# Designing a minibinder against a basic helix-turn-helix protein

How can a small protein grip a surface rich in arginine and lysine? These side chains are long, flexible and positively charged, so a partner must accommodate both their polar tips and their greasy stems. The target here is a DNA-binding helix-turn-helix domain-containing protein from an unclassified Dolichocephalovirinae virus, and its site mixes such residues with methionine, glutamine and exposed loop.

Target sequence: MGRPATVDPMDVVAFVRAGNLAAEAARQFNISRVRVRQILLDKAPDLIPNKPRNVPRDEARAMKRRQKNLMKETLDALTSTQTKVEAAAKLDLTVSGLNSRIARLGIEHKVALEDRTADLKERTRKALKAAPSKAQAARDLGISPSGLNSRIERFGLVDPFNPLLAANG

Starting binder, 81 residues: SREEARRAARRANELFNQGLDLLEELVDAGVDASELYEALERYQRPPPNLSSYAERAAEAERDLERYRRELERARRRARRR

A model of the two together, with the target as the first chain:
């Protein structure tokens, strides 16, 4: 292109920050790719792609490896802990950050919520069977009595402390 | 809805992983993969808004199809040399 246009550098930054390529910005604002790079170096160096023009094999493999490592790290935390709070803490994330990562990785179904659910069901069933009272079963599980009642209903468990069942005999 | 957003995010992730595989194939075939690499880096950042996963998935589908055609052309040229 021939003549430089008057361009507000912050409009270029906003366009690239919105997820567009630097080459797209050059076309959109009718400026050279060199000028786009100068603007980004000056105003938003975090947006400059720092990779070779012909992607080396090692860089391509590193990106794939990082994705696999992120997946493995997240799954390991989820399977080695009992709650999302514990898993998030292990990953140095908030629970919200962990939920976002689970969605982004597409692993909500792979987290085996049914497997954690089955484990929770079995631990709840065992606590109800072993404890002398519902209050003690709740304490043994580390939850409130209302949380225990919710689990009993959710999992369709027999409540051995139900006065109606005891009264009927 | 939350379930629709989760499905879109899952689809976008599937396409991202396909893109990573395609990136390696393009590099191995000597095809310029720099634009695909930049697009994959963009996906690693949060989308601009909550509904963007569906748009990201649609964009990824178009990009992957384009690069698959480029890879096939490059492989045909290599076989004819």
């Amino acid at each position: 292109m021939g003549r430089p246009a008057t361009v507000d550098p912050m409009d270029v930054v906003a366009f690239v920050r919105a997820g567009n390529l630097a080459a797209e910005a050059a076309r959109q604002f009718n400026i050279s790719r060199v000028r786009v790079r100068q603007i980004l170096l000056d105003k938003a160096p975090d947006l400059i792609p720092n990779k070779p023009r012909n992607v080396p094999r090692d860089e391509a493999r590193a990106m794939k490896r990082r994705q696999k490592n992120l997946m493995k790290e997240t799954l390991d935390a989820l399977t080695s802990t009992q709650t999302k709070v514990e898993a998030a803490a292990k990953l140095d994330l908030t629970v919200s950050g962990l939920n976002s990562r689970i969605a982004r990785l597409g692993i909500e179904h792979k987290v085996a919520l049914e497997d954690r659910t089955a484990d929770l069901k079995e631990r709840t069933r065992k606590a109800l069977k072993a404890a002398p009272s519902k209050a003690q079963a709740a304490r043994d599980l580390g939850i409130s009595p209302s949380g225990l009642n919710s689990r009993i209903e959710r999992f369709g468990l027999v409540d051995p402390f139900n006065p109606l069942l005891a009264a009927n005999g | 809805s939350r379930e629709e957003a989760r499905r879109a995010a899952r689809r976008a992730n599937e396409l991202f992983n396909q893109g990573l595989d395609l990136l390696e194939e393009l590099v191995d075939a000597g095809v310029d993969a720099s634009e695909l690499y930049e697009a994959l880096e963009r996906y690693q950042r949060p989308p601009p808004n909550l509904s963007s996963y569906a748009e990201r998935a649609a964009e990824a589908e178009r990009d992957l199809e384009r690069y698959r055609r480029e890879l096939e052309r490059a492989r045909r040229r290599a076989r004819r040399r």

Nothing here has been measured: all structures and effects on binding are computed. Each design makes a single swap in the parent sequence, meaning the best binder so far.

## The first loop and helices 2 and 3

Binder G30, in the loop after helix 1, has no steady target contact. What does G30D do?

Prediction: Computed binding goes up, and G30D enters the parent sequence. D30 only grazes target N54, but the backbones of binder V31 and A33 now hydrogen-bond to that residue. Aspartate may favor a loop shape that presents these backbone groups.

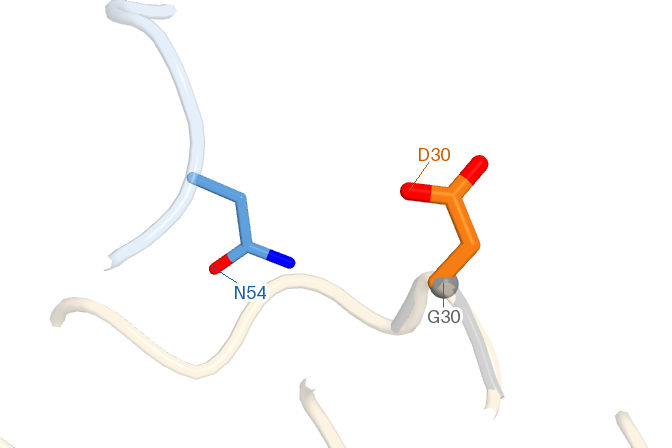
G30D beside target N54, with the old side chain gray, the new one orange and target residues blue. Dashes in these pictures mark polar contacts in a single prediction; a bond that most other predictions lack is treated as absent in the text.

Binder R62, in helix 3, also lacks a steady contact. Does R62K matter?

Prediction: The swap is predicted to be harmless, but the parent sequence stays. K62 finds no lasting partner either, and keeping the charge probably leaves little for the target to sense.

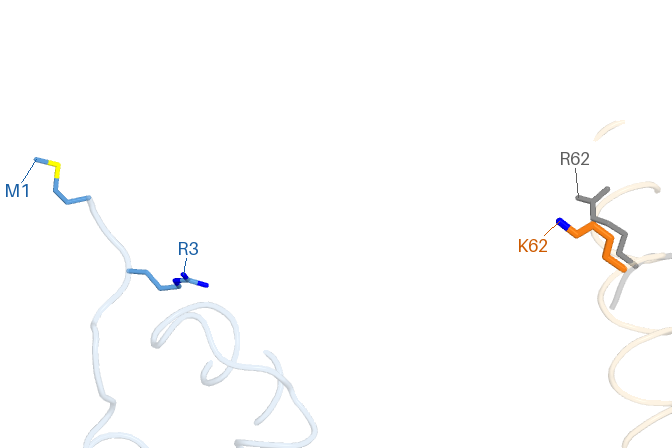
R62K with target M1 and R3.

Binder R66, further along helix 3, has no regular partner on the target. How does R66Y fare?

Prediction: It scores below the parent sequence and is dropped. Y66 packs against target V34 and Q38, while the binder loop loses its backbone hydrogen bonds to target N54. The new contact may come at the expense of a more useful one.

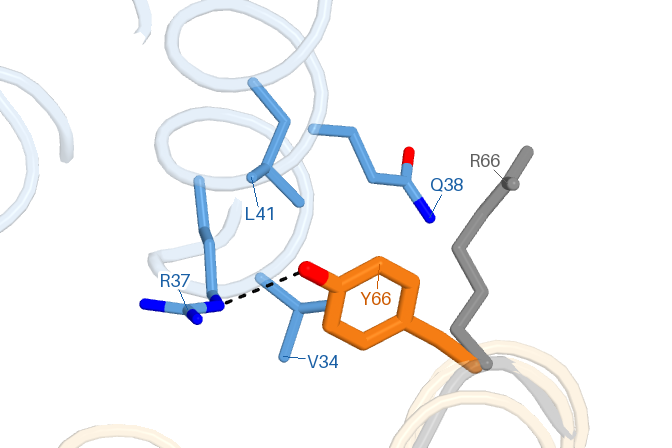
R66Y with target V34, R37, Q38 and L41.

Binder Y43, in helix 2, holds no steady contact with the target. What follows from Y43H?

Prediction: Predicted affinity is lower, so Y43 stays. The variant has no reliable docking arrangement. Target contacts do not explain this, though the tyrosine might support the binder's own fold.

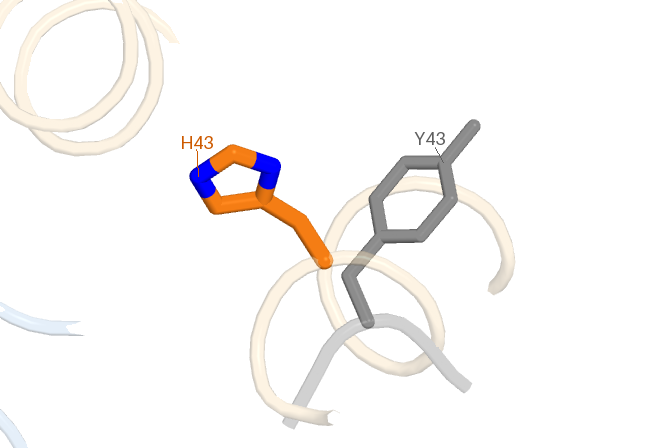
Y43H, with no target residue near enough to draw.

## Facing target Q67 and N54

Binder N13, in helix 1, hydrogen-bonds to target Q67 and the backbone of L105, and packs against L105 and G106. What is the effect of N13D?

Prediction: Computed binding is about level, and N13 is retained. D13 keeps the bond to Q67 and forms a salt bridge with target R104 in place of the L105 and G106 contacts. The binder shifts, bringing its P47 and Y53 into hydrogen bonds with target S100. Gains and losses appear to cancel.

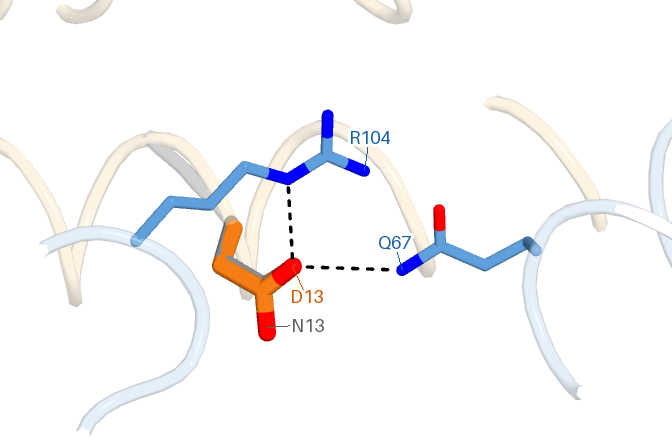
N13D with target Q67 and R104.

Binder A33, in the loop, hydrogen-bonds through its backbone to target N54. How does A33T compare?

Prediction: Predicted binding is far weaker, and the swap is discarded. The complex cannot be modelled with confidence. Threonine branches right beside the backbone, which may crowd the loop or distort its approach to N54.

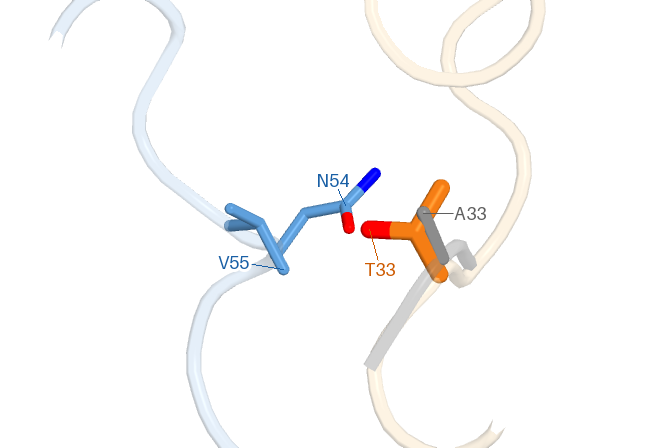
A33T laid onto the parent's pose, with target N54 and V55.

Binder F16, in helix 1, packs against target Q67. What happens with F16W?

Prediction: Computed binding goes down, so F16 stays. W16 reaches target R104 as well as Q67, and the binder moves, putting its P47 and L50 against target S100. However, binder N13 loses target L105 and binder V31 loses its bond to target N54. The larger ring may push the interface out of register.

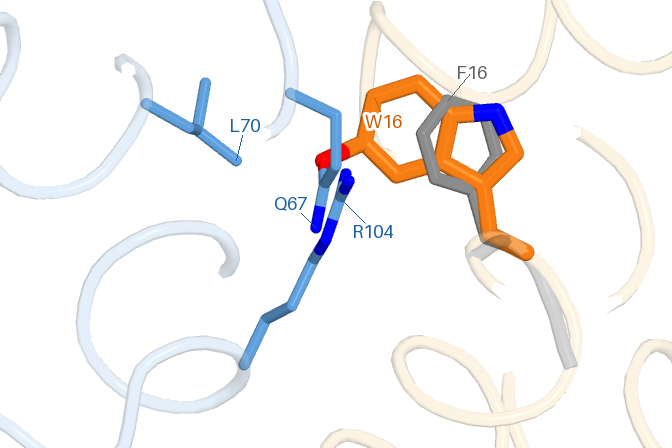
F16W with target Q67, L70 and R104.

Return to binder A33 and its backbone bond to target N54. What does A33I do?

Prediction: It scores far below the parent sequence and is set aside. Again no dependable pose emerges. Polar threonine and nonpolar isoleucine fare alike, suggesting that size or branching is the difficulty.

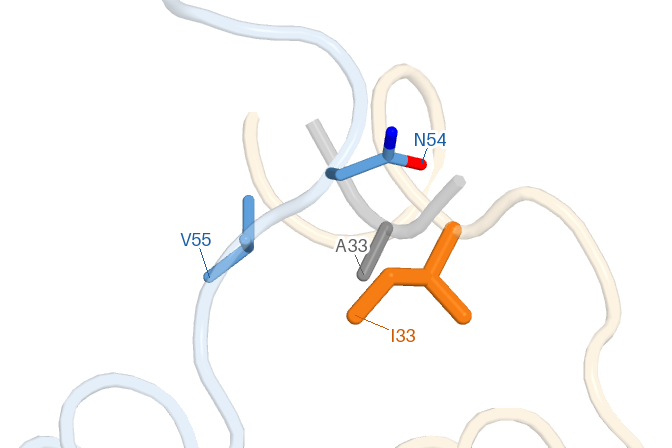
A33I with target N54 and V55.

## Helix 2 and the middle of the site

Binder Q44, at the end of helix 2, makes a backbone hydrogen bond with target R104. What comes of Q44M?

Prediction: Predicted affinity is higher, and the parent sequence becomes G30D/Q44M. M44 packs against target R66, and binder R10 gains contact with target G106. A flexible, nonpolar methionine plausibly suits the hydrocarbon stem of arginine better than an amide does.

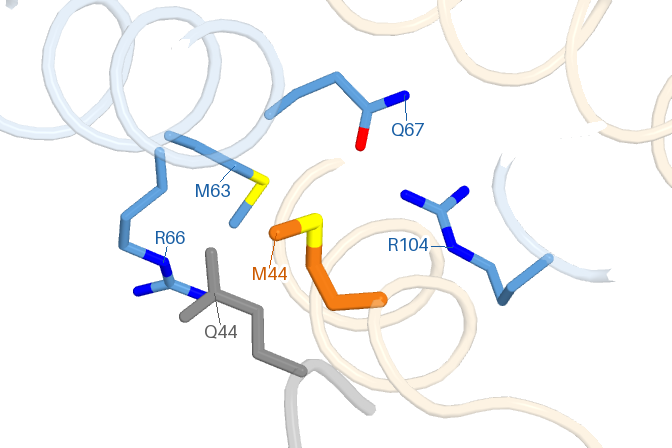
Q44M with target M63, R66, Q67 and R104.

In this parent sequence, binder F16 rests against target Q67 and R104. How does F16Y perform?

Prediction: The swap is predicted to be harmful and is not kept. Y16 touches the same residues, while binder Y37 loses its packing against target E59. As with tryptophan, enlarging the ring may crowd the site.

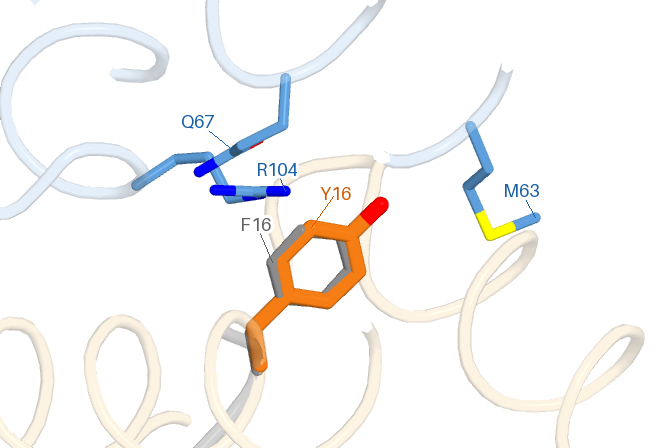
F16Y with target M63, Q67 and R104.

Binder E38, in helix 2, touches target L21 in the starting design but has no steady contact now. What does E38L bring?

Prediction: Computed binding goes down sharply, and E38 stays. The variant's placement is uncertain, and contacts offer no explanation. Losing a negative charge near a basic target, or exposing a greasy side chain, could contribute.

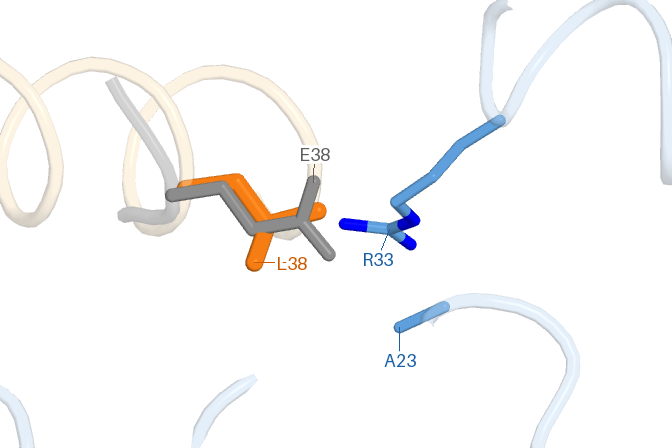
E38L laid onto the parent's pose, with target A23 and R33.

Binder R45, in the loop after helix 2, only brushes target R104. What is the result of R45V?

Prediction: Predicted binding is much weaker, so the swap is dropped. V45 has no steady contact, and binder R10 loses target G106. These changes seem too small to explain the effect; a branched residue just before a run of prolines may alter the loop's shape.

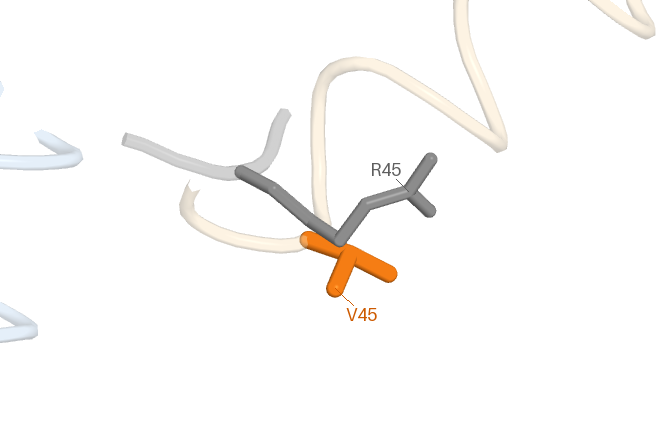
R45V, with no target residue within drawing range.

## Along helix 1 and into the loop

Binder R6, early in helix 1, packs against target E108 and forms a salt bridge with it. What does R6E do?

Prediction: Predicted affinity is far lower, and R6 is retained. E6 places a negative charge close to E108, probably turning attraction into repulsion. Even a basic target has acidic spots.

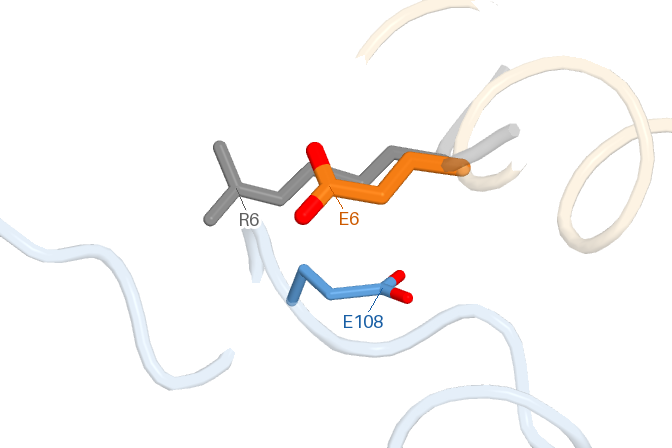
R6E with target E108.

Binder D21, in helix 1, forms a salt bridge with target K64. How does D21T fare?

Prediction: It scores well below the parent sequence, a large loss, and is discarded. T21 scarcely reaches K64, and the binder shifts. A neutral hydroxyl cannot replace the charge pair, which likely helps position the helix.

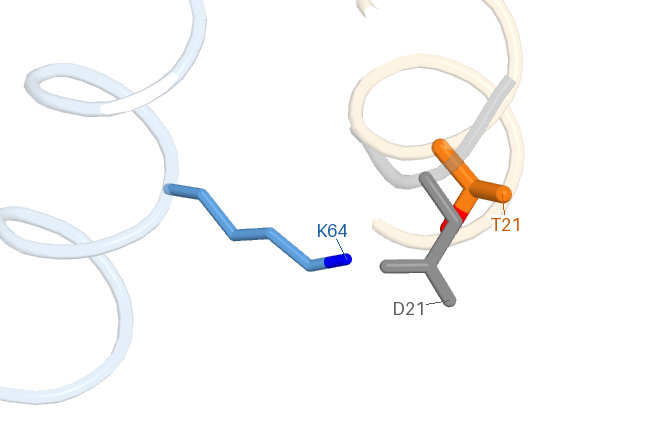
D21T with target K64.

Binder D30 lightly touches target K51 and N54 from the loop. What changes with D30E?

Prediction: Computed binding goes down steeply, so D30 stays. E30 has no steady contact and the pose moves. Binder V31 loses its bond to target N54, binder N17 its bond to target Q67, and binder R6 its packing against target E108. Since the charge is unchanged, aspartate's advantage over both glycine and glutamate probably involves its short polar side chain shaping the loop.

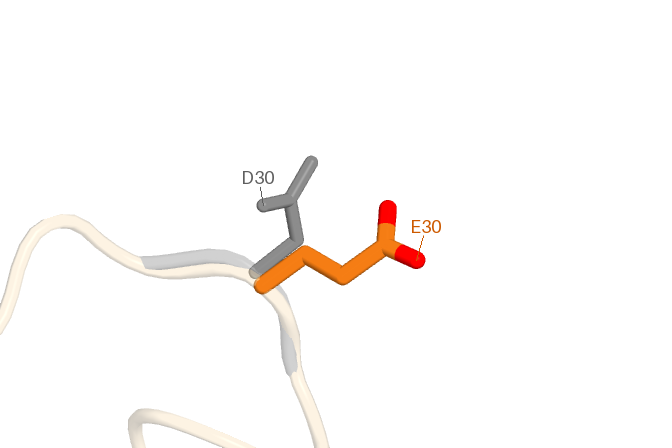
D30E, with no target residue close enough to show.

Binder V27, late in helix 1, packs against target V55 and R57. What is expected of V27H?

Prediction: The swap is predicted to be very harmful and is not adopted. No trustworthy pose is found. A larger, polar ring probably fits poorly where valine meets a compact nonpolar patch.

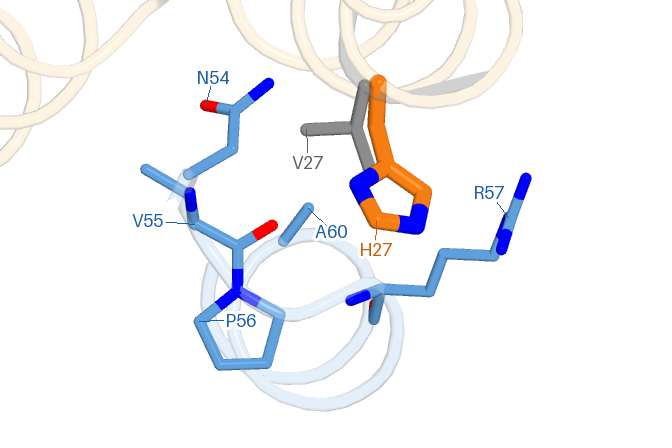
V27H laid onto the parent's pose, with target N54, V55, P56, R57 and A60.

Binder F16 still lies against target Q67 and R104. How does F16I compare?

Prediction: Predicted binding is stronger, and F16I joins the parent sequence. I16 keeps both contacts, binder M44 reaches target Q67, and binder P46 settles against target L93 and G97. Meanwhile binder R6, R10 and N13 give up contacts with target E108, G106 and L105, respectively. Given the results for tryptophan and tyrosine, a smaller nonpolar side chain seems to let its neighbors approach more closely.

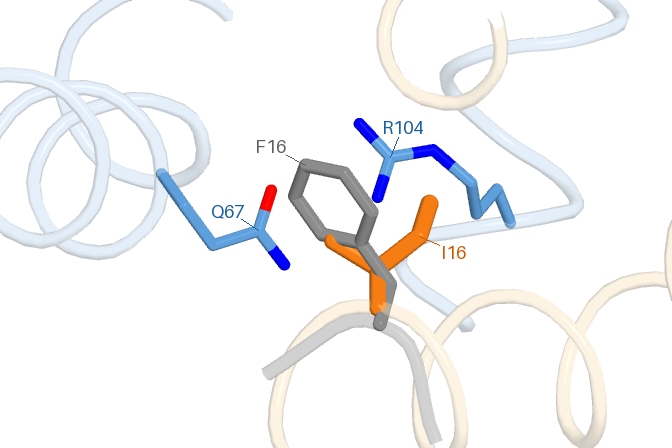
F16I with target Q67 and R104.

Binder D32, in the loop, makes glancing contact with target N54. Does D32E matter?

Prediction: Predicted affinity is essentially unchanged, and the parent sequence stays. E32 skims target P52, R53 and N54, and binder A9 gains packing against target R104. With such light contacts, this position apparently accepts either acid.

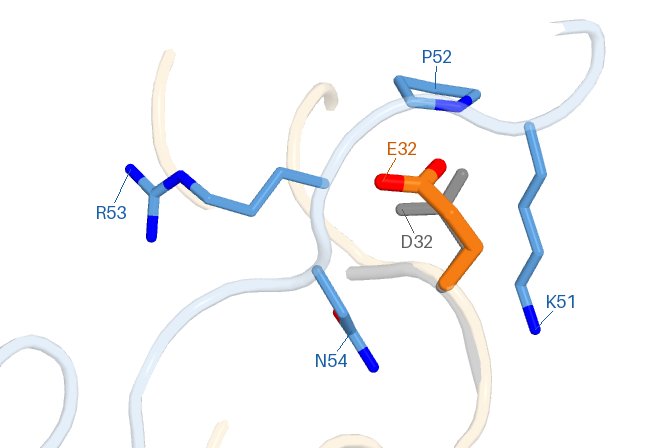
D32E with target K51, P52, R53 and N54.

## What this target wants

The best design is F16I/G30D/Q44M. Its predicted binding is far stronger than that of the starting binder, and its interface is modelled with confidence.

Final sequence: SREEARRAARRANELINQGLDLLEELVDADVDASELYEALERYMRPPPNLSSYAERAAEAERDLERYRRELERARRRARRR

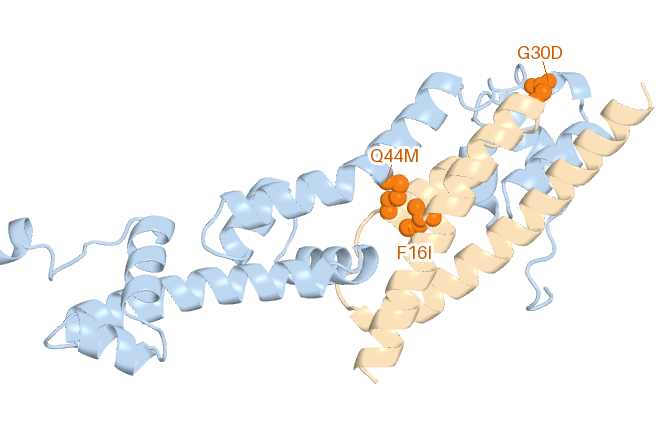
The final complex, with the target pale blue, the binder pale orange and the side chains that differ from the start as orange spheres.

The predictions favor a nonpolar center around target M63 and Q67. Binder I16 meets target Q67 and R104, M44 meets target M63, R66 and Q67, and L20, Y37 and E41 also pack against target M63. Position 16 does best with isoleucine, position 44 with methionine, and position 27 with valine against target V55 and R57.

Polar partners surround this packing. Binder D21 and E24 pair with target K64, binder D28 pairs with target R57, and binder N13 and N17 hydrogen-bond to target Q67. Of these acids, only D21 is tested by a swap, and the result favors keeping its charge. Position 13 accepts asparagine or aspartate.

Both binder loops contribute backbone contacts. V31 and A33 bond to target N54, with aspartate favored at 30 and alanine at 33. Binder P46, P47 and P48, together with Y53, cover the target helix around S96 and S100, though no swap tests them.

The predictions argue against larger rings at binder position 16, histidine at 27, branching at 33, glutamate at 30, and an acid at 6 facing target E108. They also favor leaving binder E38, Y43, R45 and R66 alone, since a residue with little direct contact can still be costly to replace.